Variants of a minibinder against a MarR family regulator

Target, a bacterial MarR family transcriptional regulatory protein: MAAHRTLEPERWEFWHLWMQAQRLLTRELDRDLQQRYGITKAEFSVLVTLHQAPGGHLRVGELAESLDWEKSRVAHQLTRMENRELVVRTDHESNGRRAAIGLTDRGRTAVQDALLGHADNIRRHFFDRLSPDQAAAIHEWSRATVERLTTGPDVR

Starting binder, 66 residues: SPEDAMDAELFDDTMMFIKIIKVFIGQVEPGSEEDQRLRRLLPLAEAEFYRLRAEVRARKRAAAAQ

The site was mostly helical. It combined the target's nonpolar F44, V48 and L115 with polar T49, H51, Q52 and S66, basic K41 and R73, and a loop bearing acidic D68 and E70. The starting binder met it mainly through its first helix. Every structure and every effect on binding described here came from computation, not experiment. Each step made one swap in the baseline, the best design up to that point.

Step 1 swapped K to R at position 19, and the variant was predicted to bind less tightly than the baseline. From the first helix, K19 had hydrogen bonded to target T49 and S66 and rested against Q52. The arginine variant could not be placed reliably. Since the charge was preserved, lysine's shape or bonding geometry probably mattered.

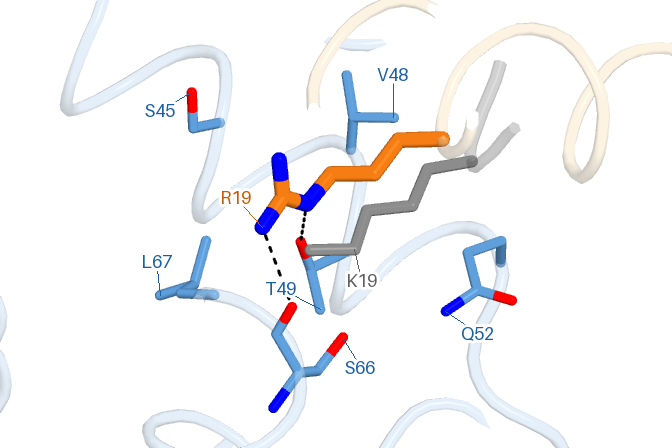
K to R at position 19 near target T49, Q52 and S66, with the old side chain gray, the new one orange and target residues blue. Throughout, dashed lines are the polar contacts of just the one model drawn; only those that persist from model to model count as bonds in the text.

Step 2, V to Q at position 23, was a predicted setback. V23, a turn further along the helix, had nestled against target H51, Q52 and L115. Glutamine may have disturbed that fit, but it gave no dependable model of the complex.

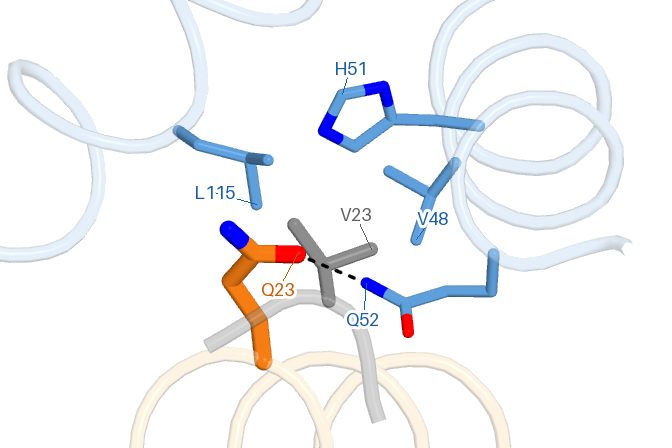
V to Q at position 23, with target H51, Q52 and L115.

In step 3, K to T at position 19 reduced modelled engagement with the target. The binder's placement became uncertain, and threonine was probably too short to reproduce lysine's hydrogen bonds to target T49 and S66.

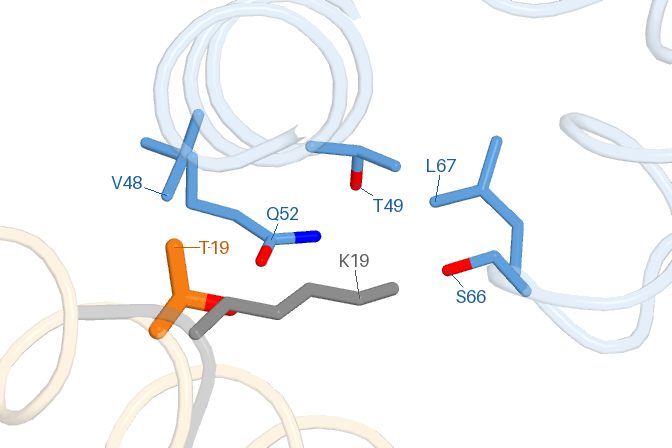
K to T at position 19, overlaid on the earlier design's pose, with target T49, Q52 and S66.

Step 4 swapped M to L at position 15, giving a variant expected to bind about as tightly as the baseline. Both side chains lay against target L67 from the first helix, so one nonpolar group apparently stood in for the other. M15 stayed.

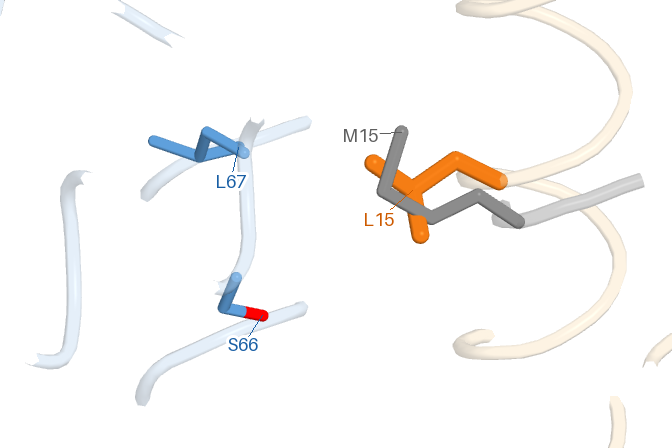
M to L at position 15, with target S66 and L67.

Step 5, V to L at position 23, was computed to be a setback. No trustworthy arrangement replaced valine's contacts with target H51, Q52 and L115. Leucine is also nonpolar, which suggested that hydrophobicity alone was not enough here.

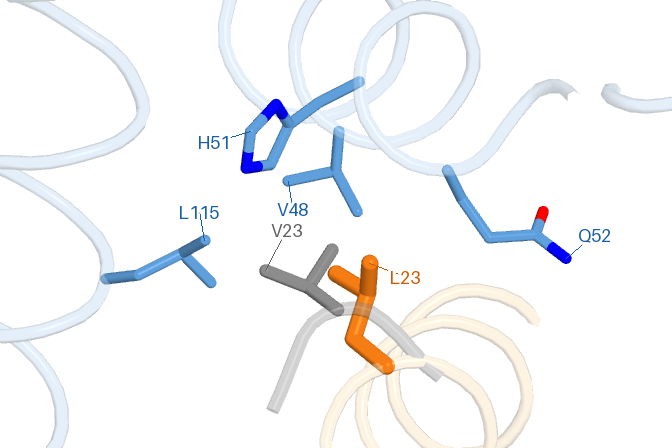
V to L at position 23, with target H51, Q52 and L115.

In step 6, L to Q at position 10 improved predicted engagement. Neither residue made lasting contact with the target from this spot on the first helix, so the contacts did not explain the gain. A polar side chain may simply have suited the position better. Q10 became part of the baseline.

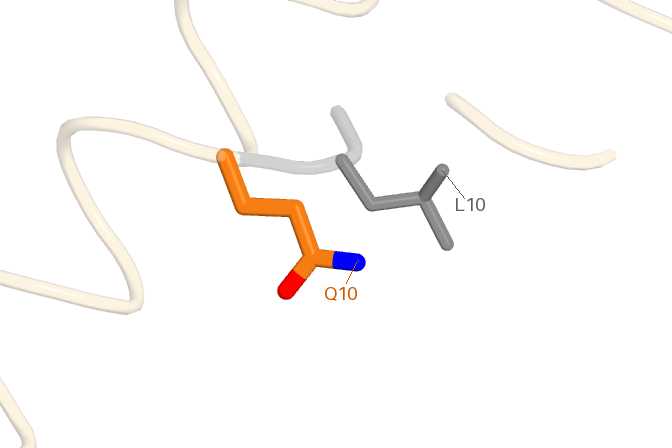
L to Q at position 10, with no target residue near enough to draw.

Step 7 repeated V to Q at position 23, now alongside Q10, and the variant was predicted to bind far less tightly than the baseline. Where valine had fitted against target H51, Q52 and L115, glutamine again left the complex poorly defined.

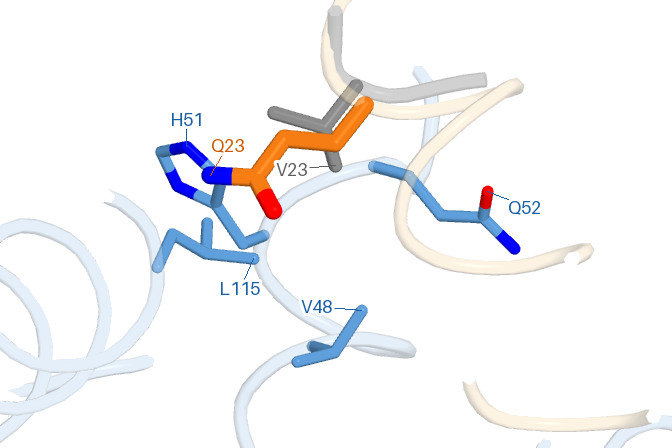
V to Q at position 23, overlaid on the earlier design's pose, with target H51, Q52 and L115.

Step 8, K to G at position 19, was a large predicted setback. The variant had no reliable placement. Glycine has no side chain to bond with target S66 or touch T49 and Q52, and its flexibility may also have loosened the helix.

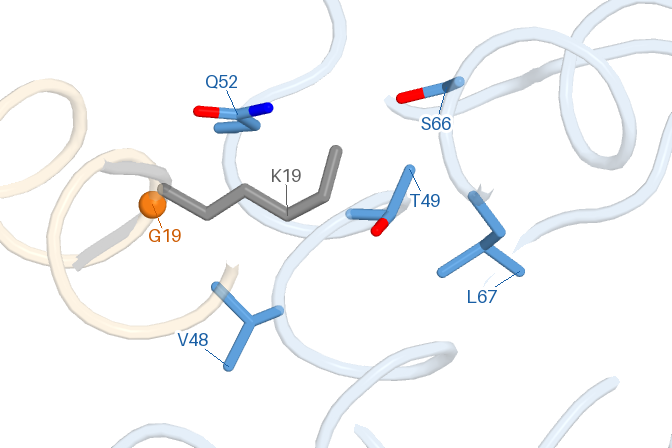
K to G at position 19, overlaid on the earlier design's pose, with target T49, Q52 and S66.

In step 9, K to N at position 19 lowered computed engagement. The new contacts could not be determined. Asparagine can form hydrogen bonds, but it is short and uncharged, and probably could not meet target S66 as lysine had.

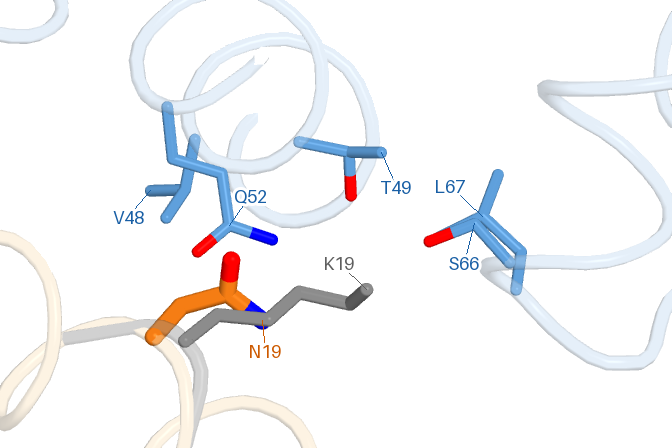
K to N at position 19, overlaid on the earlier design's pose, with target T49, Q52 and S66.

Step 10 repeated V to L at position 23 on the Q10 baseline, and binding was expected to be far weaker. The complex was again uncertain. Leucine branches further from the backbone than valine, a shape that may have sat poorly among target H51, Q52 and L115.

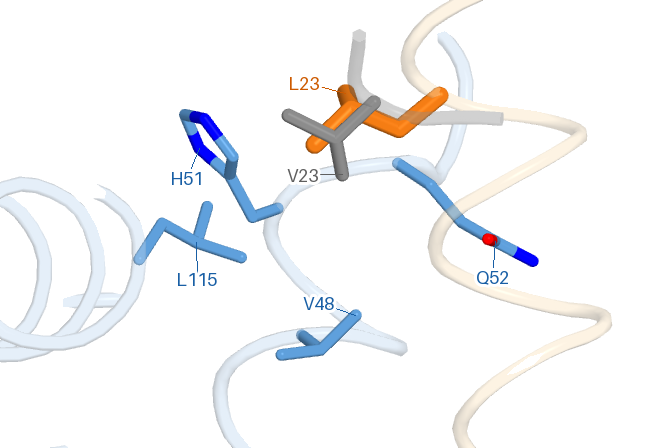
V to L at position 23, with target V48, H51, Q52 and L115.

Step 11, E to D at position 9, was likely a wash. E9, in the first helix, had sat near the similarly charged target D30, while the shorter aspartate made no persistent contact. Any relief of repulsion brought no clear benefit, and E9 stayed.

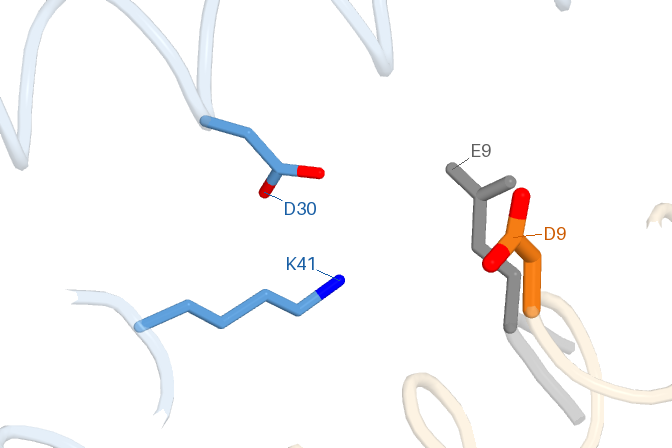
E to D at position 9, with target D30 and K41.

In step 12, V to K at position 23 sharply reduced modelled engagement. No dependable pose emerged. A long, positively charged side chain was plausibly a poor match for valine's place beside target H51, Q52 and L115.

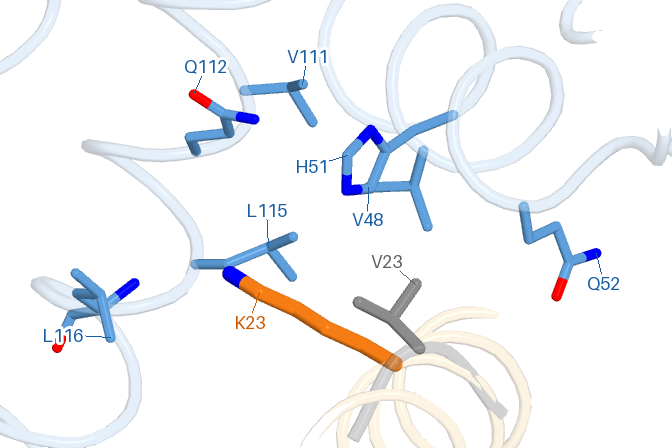
V to K at position 23, overlaid on the earlier design's pose, with target H51, Q52, Q112 and L115.

Step 13 swapped M to L at position 16, and the variant was predicted to bind more tightly than the baseline. From the first helix, methionine had touched target F44, S45 and V48, whereas leucine lay against K41 and F44.

Other contacts shifted too. Binder D13 met target K41, and on the second helix binder F49 reached target D68 while binder R53 formed a salt bridge with it. Binder F11, V23 and F24 lost touch with target D68, H51 and L115, respectively. The shorter, less flexible leucine may have let the binder settle differently, spreading the benefit across the interface. L16 was carried forward.

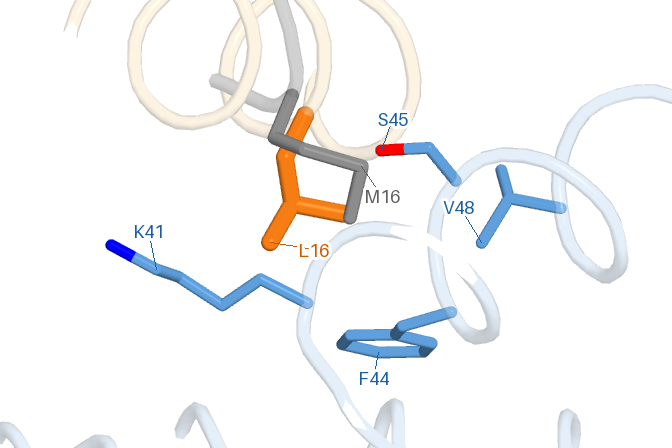
M to L at position 16, with target K41, F44, S45 and V48.

Step 14, F to K at position 11, was a large predicted improvement. In the baseline, this first-helix phenylalanine had no stable partner on the target. Lysine lay along target D68, formed a salt bridge with its side chain and hydrogen bonded to its backbone. A flexible, positive residue apparently suited the acidic loop well. Binder V23 also regained target H51, while binder M15 drew back from target L67 and binder K19 from target V48. K11 joined Q10 and L16 in the baseline.

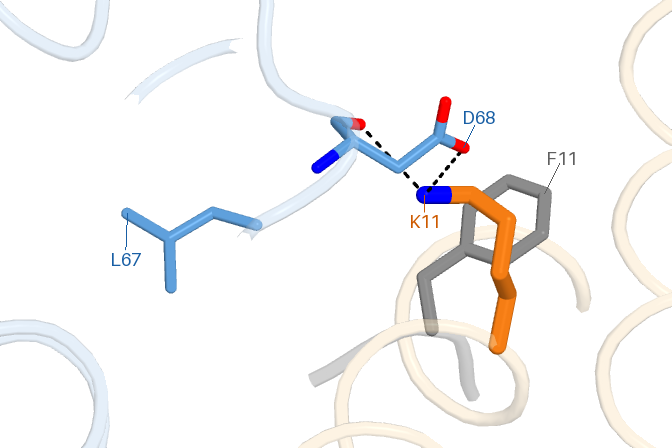
F to K at position 11, with target L67 and D68.

In step 15, V to E at position 23 left computed engagement comparable to the baseline. Glutamate kept the contact with target L115 and hydrogen bonded to H51 and Q52, which valine had only leaned on. Binder K19 traded packing against target T49 for V48 and gained a backbone hydrogen bond to Q52. The new bonds may have compensated for losing valine's fit, though the earlier swaps here were made on different baselines. V23 stayed.

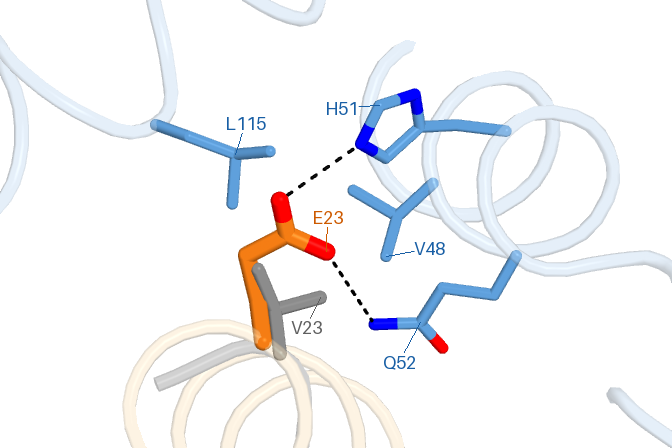
V to E at position 23, with target H51, Q52 and L115.

Step 16 swapped K to R at position 22, and predicted binding was about as tight as before. Both residues only grazed target Q52 from the first helix, so the exchange probably had little to act on. K22 was retained.

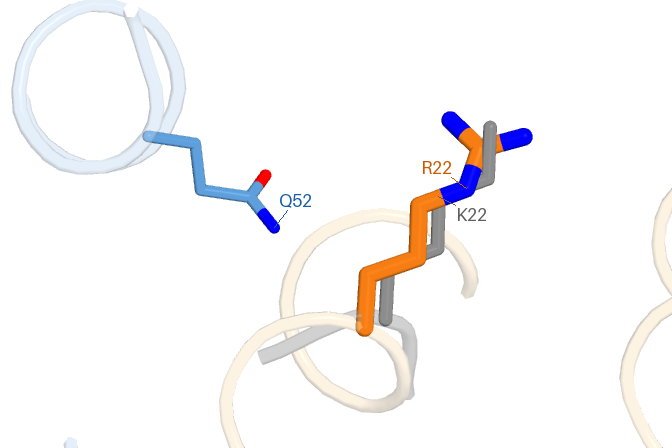
K to R at position 22, with target Q52.

Step 17, M to N at position 15, was likely a wash. Methionine by now only brushed target S66 and L67, while asparagine hydrogen bonded to their backbone. Those bonds may only have repaid the cost of taking polar groups out of water. The swap was not kept.

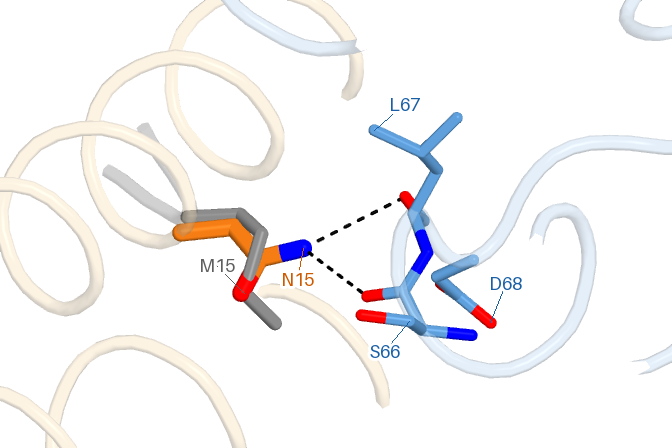
M to N at position 15, with target S66, L67 and D68.

In step 18, K to M at position 11 reduced predicted engagement. Methionine made only a glancing contact with target D68, without lysine's salt bridge or hydrogen bond, although binder M15 returned to target L67. Since methionine is also long and flexible, the loss pointed to lysine's charged tip as the useful feature.

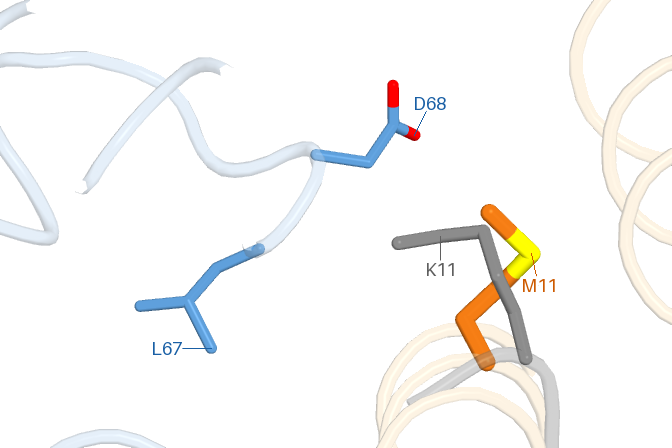
K to M at position 11, with target L67 and D68.

Step 19 swapped F to I at position 49, giving a variant expected to bind less tightly than the baseline. The ring had rested on target D68, but isoleucine held no regular contact, probably because it could not reach as far from the second helix. New contacts from binder M15 to target L67 and D68 did not make up the difference, and F49 stayed.

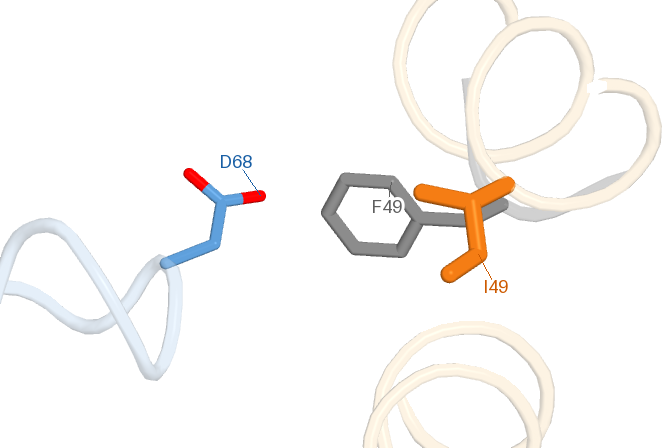
F to I at position 49, with target D68.

The best design came from step 14 and was predicted to bind far better than the start. It carried L to Q at position 10, F to K at position 11 and M to L at position 16.

Final binder: SPEDAMDAEQKDDTMLFIKIIKVFIGQVEPGSEEDQRLRRLLPLAEAEFYRLRAEVRARKRAAAAQ

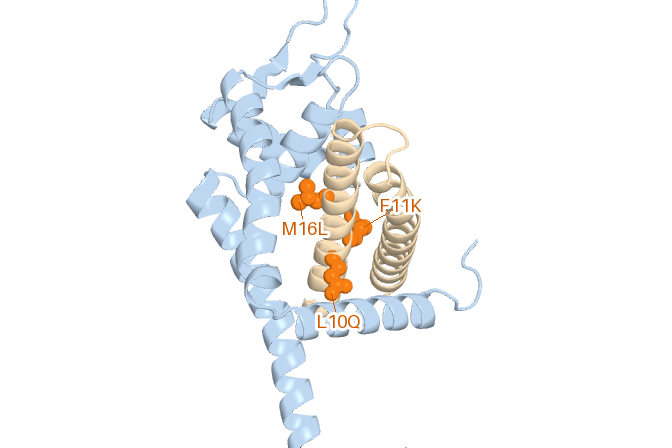
The whole final complex, with the target pale blue, the binder pale orange and side chains that differ from the start as orange spheres.

Overall, the predictions favored a nonpolar center with matched charges around it. In the center, binder L16 lay against target K41, F44 and S45, with leucine preferred to methionine, and binder I20, V23 and F24 gathered around target L115. Target D68 was best served by a positive lysine at binder position 11 and an aromatic ring at 49, accompanied by binder R53. Binder E9 and D13 formed salt bridges with target K41, binder D12 with target R73, and binder K60 with target E70, though no step established the worth of those pairs. Away from the target, position 10 favored glutamine over leucine.

The predictions also favored keeping lysine at position 19 to bond with target T49 and S66, and keeping compact valine at 23, where hydrogen-bonding glutamate was a comparable option. Positions 9, 15 and 22 tolerated the swaps tried. The modelled choices to avoid were arginine, threonine, glycine or asparagine at 19, glutamine, leucine or lysine at 23, phenylalanine or methionine at 11, and isoleucine at 49.